# Swapping nanobody residues against Gp157

The target is Gp157: MNVKCIRFLSAENIVADLVEETDDYITIRDAIVAMPIEDGSKVGFAPFAPLQDPNESELTIPKSMVMYITKVAPNLEEQYNSMFQRIVAPNKKIIV

The starting nanobody, numbered sequentially rather than by an antibody scheme: QVQLQESGGGLVQAGGSLRLSCAASGSVLRILAMGWYRQAPGKEREQVAGIVGKSLTRYADSVKGRFTISRDNDTVYLQMNSLKPEDTAVYYCAASNFVVDWFTIGDPYWGQGTQVTVSS

All structures and binding effects here are computed estimates, untested by experiment.

## CDR3 and the target strand around Phe45

The first candidate combines L29P, G53R and F98I, and binding is predicted to worsen sharply. In the starting binder, Leu29 rests on the target's Pro50 and Leu51, Gly53 grazes its Met83, and Phe98 lies against its Met35, Gly44 and Phe45. The variant has no reliable pose, and with all three CDR loops altered, no single swap can be blamed.

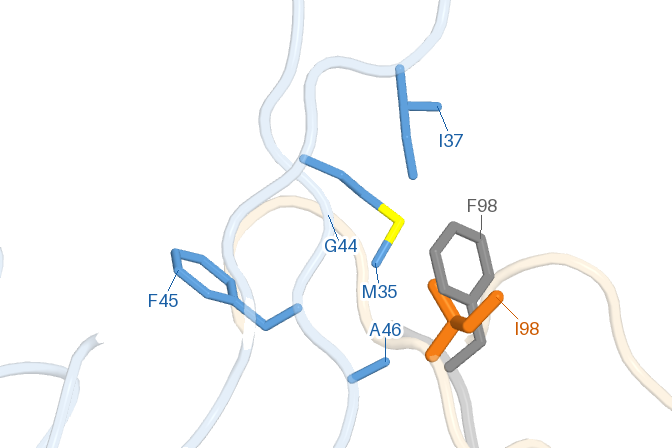
F98I near target Met35, Gly44 and Phe45, with the old side chain gray, the new one orange and target residues blue. Throughout, dashed lines are the polar contacts of just the one model drawn; a bond that most other predictions lack is treated as absent in the text.

In comparison to the running best, the binder carrying S55G, D101G and W102F shows a predicted gain in affinity. Gly55 trades serine's contacts with target Ser82 and Gln85 for a backbone hydrogen bond to Met83. Gly101 leaves target Lys42 but stays backbone-bonded to Val43. Phe102 gives up target Ile32 and Tyr80 while keeping Phe45, Leu76, Gln79 and Met83. Contacts mostly shrink, so the gain may reflect an easier fit of smaller residues. All three swaps are carried forward.

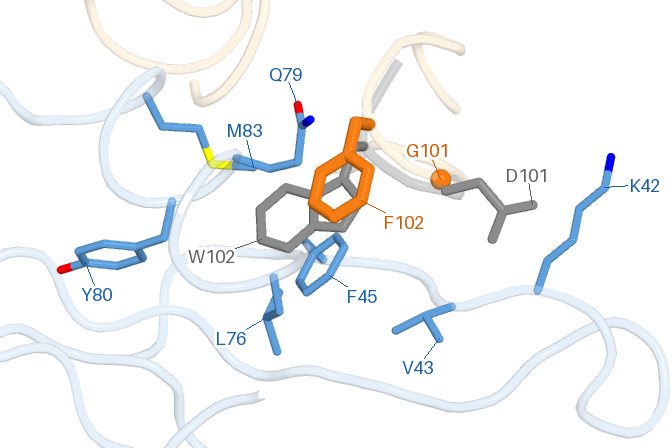
W102F and D101G near target Val43, Phe45, Leu76 and Met83.

Seemingly, the modeled affinity of the N97L, F98I and V99T variant is far lower, and its placement is uncertain. Binder Asn97 had hardly reached the target, but Phe98 covered target Met35 and Gly44, and Val99 both packed and backbone-bonded with Phe45. Losing a ring and adding a hydroxyl may suit this hydrophobic stretch poorly.

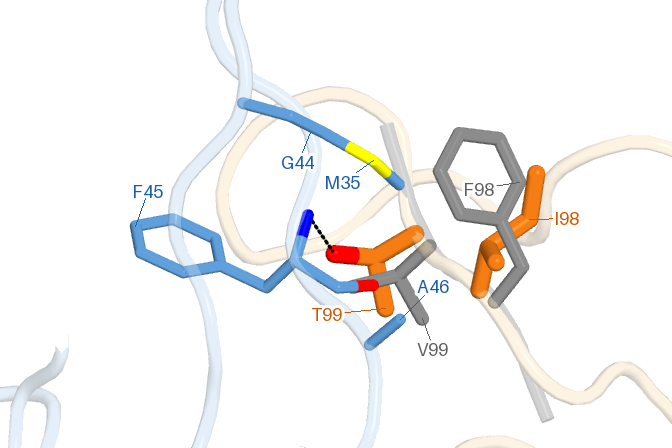
F98I and V99T beside target Met35, Gly44, Phe45 and Ala46.

## CDR1, CDR2 and the surfaces around target Pro50 and Met83

Incorporating L29Y and L32A is predicted to reduce affinity greatly. The binder's Leu29 sat on target Pro50 and Leu51, and its Leu32 on Phe45, Ala46 and Pro47. Tyrosine may crowd the first site or alanine underfill the second, but no dependable pose emerges to tell.

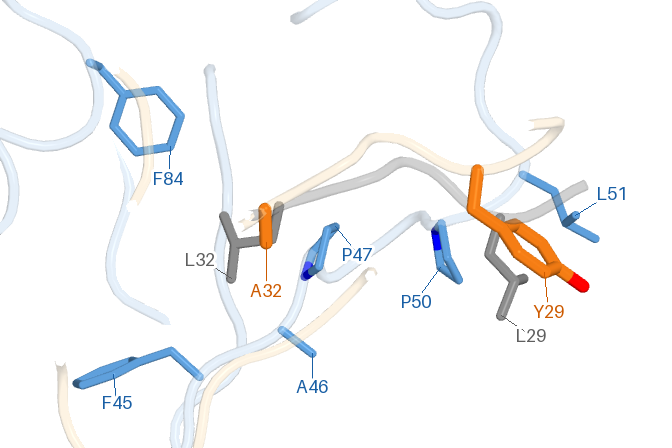
L29Y and L32A near target Phe45, Pro47, Pro50 and Leu51.

With G53A, K54H and L56E, computed affinity falls steeply and the binder finds no clear position. Its Gly53 had skimmed target Met83 and Phe84, and Lys54 was backbone-bonded to Met83. Leu56 lay on the target helix at Gln79, Ser82 and Met83, where burying a charged glutamate would plausibly be costly.

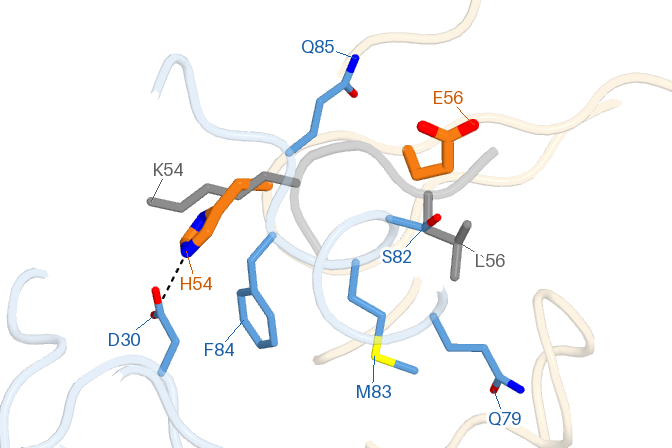
L56E and K54H near target Gln79, Ser82, Met83 and Phe84.

The combination of L32K, V52W and F102Y is expected to weaken binding severely, and yields no trustworthy pose. The original side chains all met nonpolar target residues: Leu32 at Phe45 to Pro47, Val52 at Met83, and Phe102 at Phe45 and Leu76. Added charge, bulk or a hydroxyl could each disturb that packing.

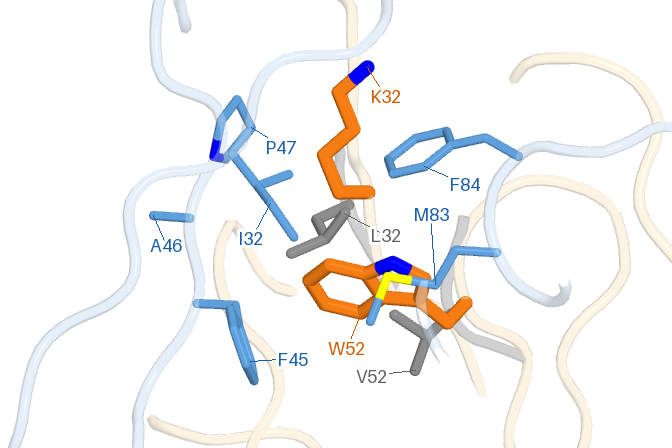
L32K and V52W, laid onto the earlier pose, near target Phe45, Pro47 and Met83.

Next come V28I and I105L, and predicted binding improves. Binder residue 28 only brushes target Pro50 and Leu51 before and after, and residue 105 makes no lasting contact. Elsewhere, binder Phe98 trades target Gly44 for Ala46, and Leu32 leaves Phe45. These shifts do not readily explain the gain. Both swaps join the running best.

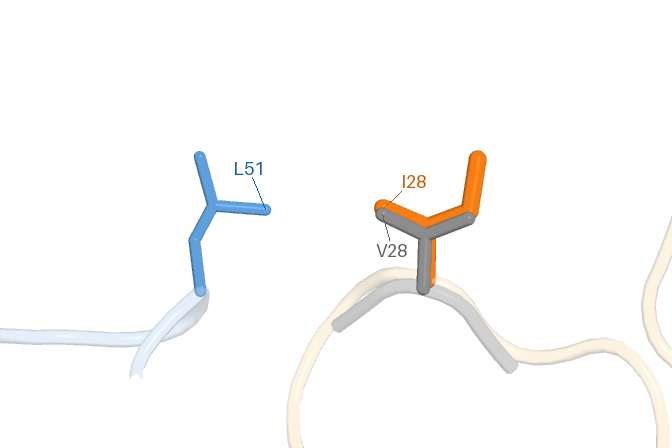
V28I beside target Leu51.

## Backbone pairing and the side chains around it

Against the running best, the binder carrying G55L, V99A and G101N shows a large predicted loss of affinity. Leu55 reaches target Ile87, and its backbone bond is to Ser82 instead of Met83. Asn101 adds contact with target Lys42 and Val43. Ala99 keeps its backbone bond to target Phe45 but loses valine's packing there, and binder Phe98 slips off Ile37 and Ala46. The new contacts apparently fail to compensate.

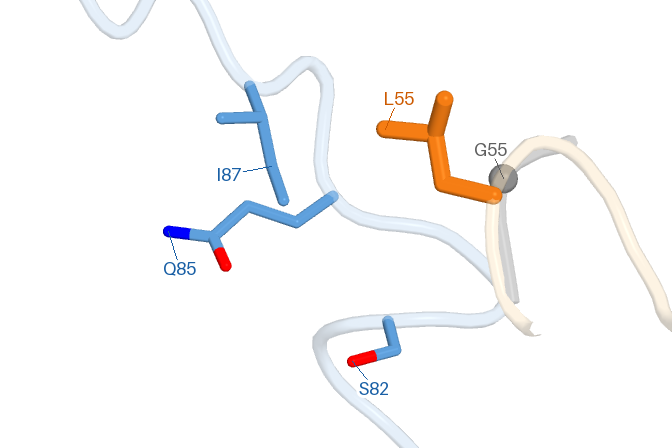
G55L near target Ser82, Gln85 and Ile87.

The L29V, K54R and F98W variant appears to have higher modeled affinity. Val29 keeps target Pro50 and releases Leu51, while Trp98 covers Met35, Ile37 and Ala46 as phenylalanine did. Arg54 retains lysine's backbone bond to target Met83, adds a salt bridge to Asp30, and both packs against Phe84 and hydrogen-bonds to its backbone. Arginine's long reach and broad charged tip make it a plausible contributor, though it is not tested alone. All three swaps are kept.

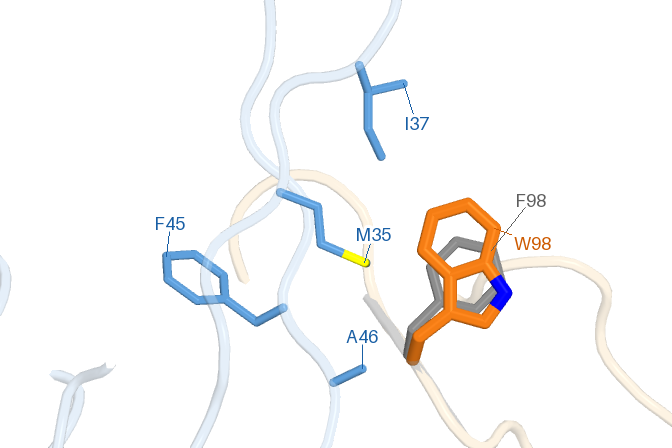
F98W against target Met35, Ile37, Phe45 and Ala46.

Introducing V52L, R54Y and G101A is predicted to cut affinity sharply. Leu52 still touches target Met83, and Ala101 still pairs with Val43. Tyr54 keeps only the backbone bond to Met83, and the missing links to target Asp30 and Phe84 are a likely cost. Binder Gly55 also loses its bond to Met83, and Trp98 leaves target Ile37.

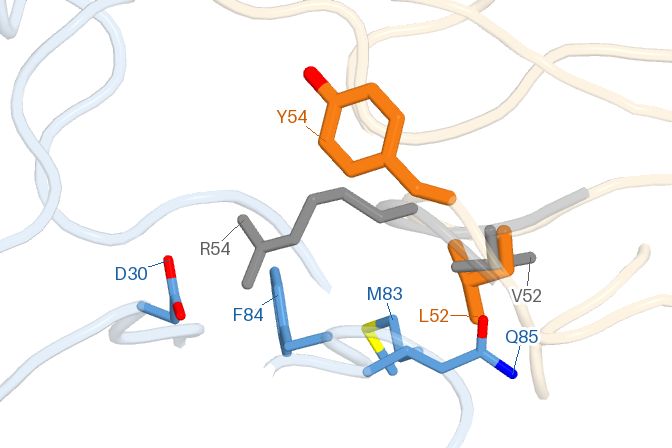
R54Y and V52L near target Asp30, Met83 and Phe84.

With W98I and G101D, modeled affinity drops a long way. Asp101 restores the starting contacts with target Lys42 and Val43, but Ile98 only skims Phe45 and Ala46, abandoning Met35 and Ile37. This patch seems to need the breadth of an aromatic ring, which fits both earlier candidates containing Ile98.

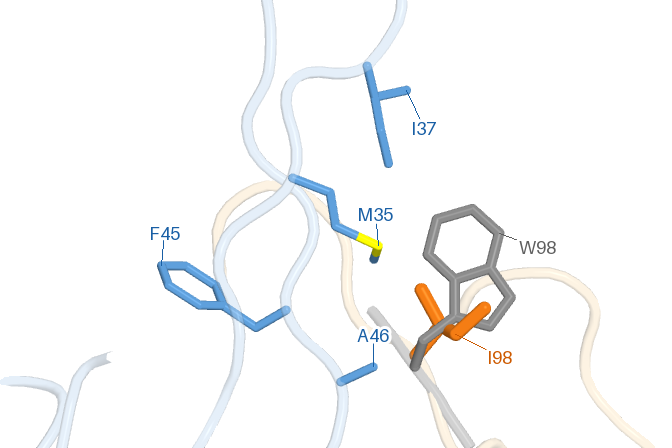
W98I near target Met35, Ile37, Phe45 and Ala46.

Together, R30L, R54Q and N97Y are expected to weaken binding greatly. Leu30 retains target Pro47 but loses Pro50 and arginine's hydrogen bonds to the Asp53 and Glu56 backbones. Gln54 forfeits the salt bridge to target Asp30, and Tyr97 merely grazes Ile37. The whole binder shifts, perhaps because CDR1 and CDR2 lose their grip together.

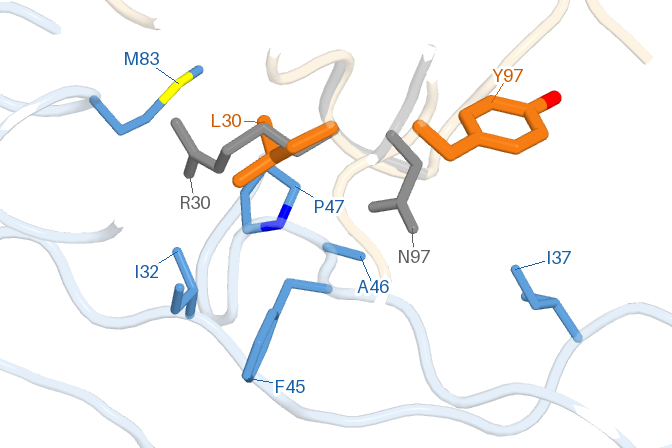
R30L and N97Y near target Ile37, Phe45 and Pro47, with the old binder laid onto the new pose.

## Packing along the target's strand and helix

The next swaps are L32I, V52K and L56G, and predicted binding worsens drastically, with no settled pose. Binder Leu32 had rested on target Pro47, while Val52 and Leu56 shared Met83. Placing a charge at one of these Met83 contacts and deleting the other side chain probably leaves the methionine poorly covered.

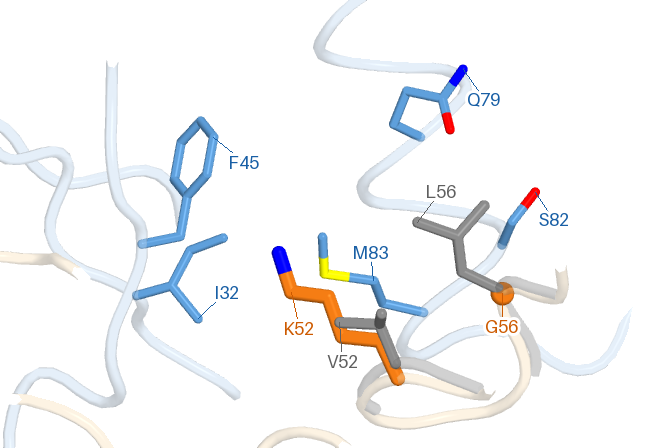
L56G and V52K, laid onto the earlier pose, near target Gln79, Ser82 and Met83.

Compared with the running best, the binder carrying L32F, W98R and G101S shows a heavy loss of computed affinity. Phe32 extends beyond target Pro47 to Ile32, Phe45, Ala46 and Met83, and Ser101 preserves the bond to Val43. Arg98, however, keeps only target Ala46. Uncovering Met35 and Ile37 may outweigh the wider packing, or Phe32 may itself crowd the interface.

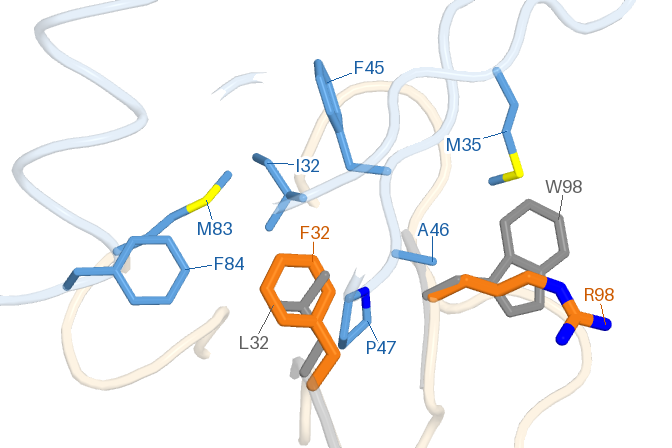
L32F and W98R near target Ile32, Met35, Phe45 and Pro47.

The modeled affinity of the V29F, G53I and R54L variant looks far lower, and it cannot be placed reliably. Leucine cannot reproduce Arg54's salt bridge to target Asp30. The other swaps add bulk where binder Val29 met target Pro50 and Gly53 lay near Met83 and Phe84, possibly more than those sites allow.

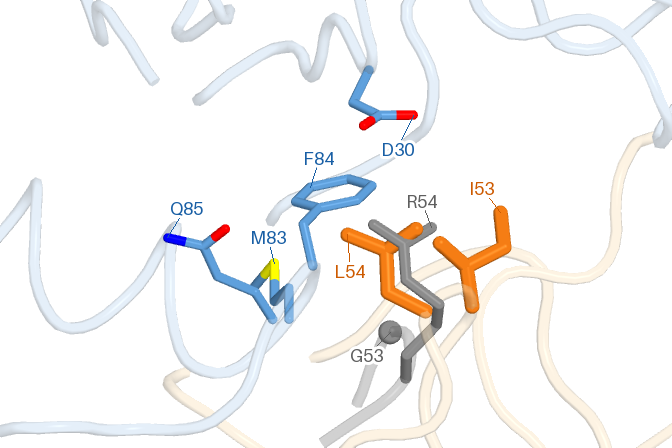
R54L and G53I near target Asp30, Met83 and Phe84.

Incorporating N97V and V99L is predicted to lower affinity substantially. Residue 97 remains a glancing contact. Leu99 keeps the backbone bond to target Phe45 but, like alanine earlier, loses the packing, while binder Val100 replaces Trp98 on target Ile37. Valine's branched, strand-favoring shape may matter more here than hydrophobicity alone.

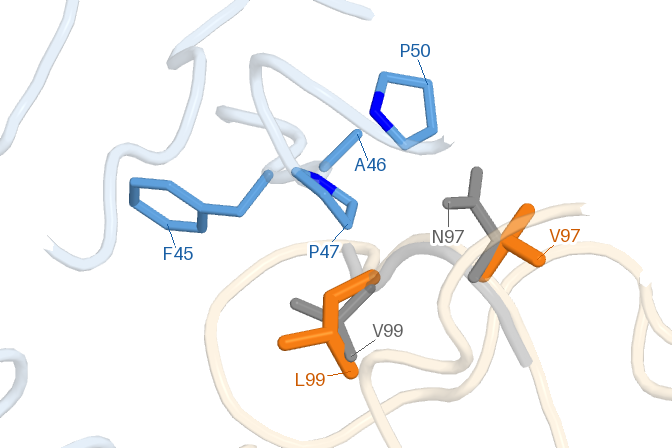
V99L and N97V near target Phe45, Ala46 and Pro47.

With V52M, V99R and F102T, expected affinity plunges and no convincing pose remains. Binder Val52 touched target Met83, Val99 touched Phe45, and Phe102 spanned both. A charged arginine and a small polar threonine are probably poor partners for this hydrophobic surface.

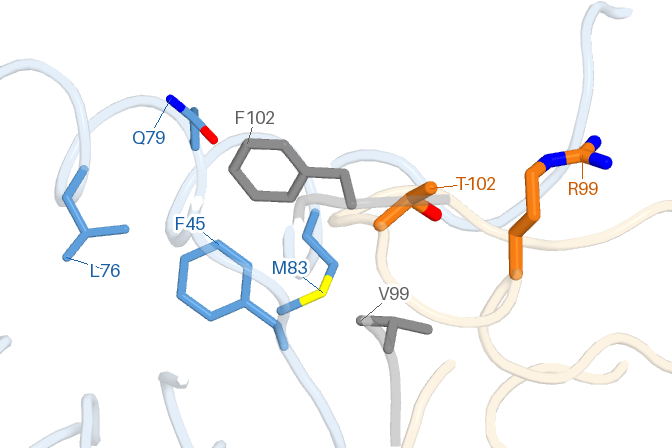
F102T and V99R near target Phe45, Leu76, Gln79 and Met83.

The pair R30I and F102L is expected to leave binding about as it is. Ile30 loses the hydrogen bonds to target Asp53 and Glu56, but holds Pro47 and Pro50, including the backbone bond to Pro50, and adds Pro54. Leu102 keeps target Phe45 and Gln79 while releasing Leu76 and Met83, and binder Gly55 loses its Met83 bond. Both replacements may be tolerated, or their effects may cancel. Neither is carried forward.

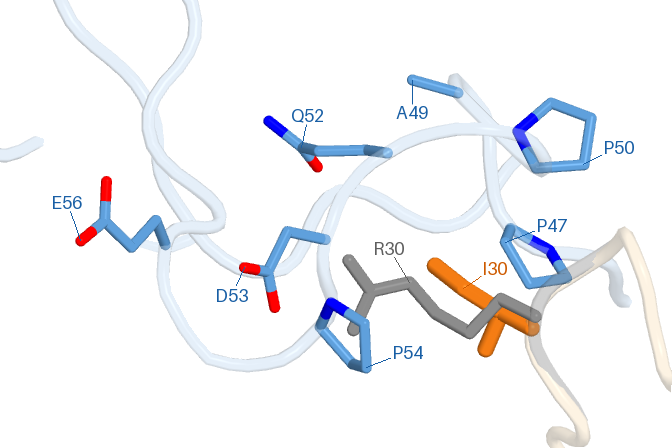
R30I beside target Pro47, Pro50, Asp53, Pro54 and Glu56.

For L56G and F102P, the prediction is that binding worsens. Gly56 loses leucine's packing on the target helix and its backbone bond to Ser82. Pro102 keeps target Phe45, Gln79 and Met83 but misses Leu76. Binder Arg54 and Gly55 also lose hydrogen bonds to target Phe84 and Met83, suggesting that CDR2 loosens.

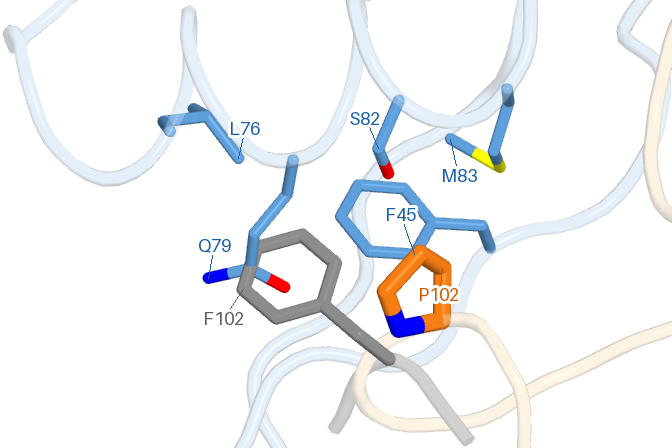
F102P near target Phe45, Leu76, Gln79 and Met83.

## What Gp157 asks of a binder

The best design overall carries V28I, L29V, K54R, S55G, F98W, D101G, W102F and I105L. It has a confidently modeled interface and is predicted to bind far better than the start.

Its sequence: QVQLQESGGGLVQAGGSLRLSCAASGSIVRILAMGWYRQAPGKEREQVAGIVGRGLTRYADSVKGRFTISRDNDTVYLQMNSLKPEDTAVYYCAASNWVVGFFTLGDPYWGQGTQVTVSS

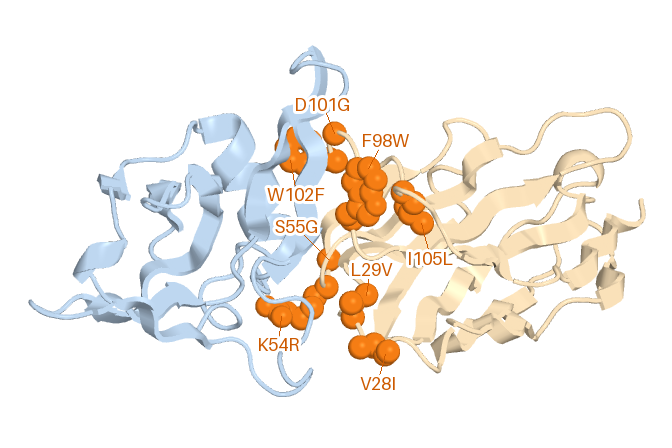
The final complex, with the target pale blue, the binder pale orange and side chains changed from the start as orange spheres.

Because the swaps come in groups, preferences at single positions are inferences. In CDR3, the predictions favor backbone pairing of binder residues 99 and 101 with target Phe45 and Val43, using valine at 99 and glycine at 101. They favor an aromatic residue at 98 over target Met35 and Ile37, and a hydrophobic one at 102 between Phe45 and the helix, with phenylalanine preferred and leucine apparently tolerated.

In CDR2, they favor Val52 and Leu56 against target Met83, glycines at 53 and 55, and Arg54 reaching target Asp30. In CDR1, they favor modest hydrophobic side chains at 29 and 32 on target Pro50 and Pro47, with arginine or possibly isoleucine at 30 keeping the backbone bond to Pro50.

The predictions argue against placing charge on the hydrophobic patches, stripping side chains from 56 or 98, and adding bulk merely to gain contacts.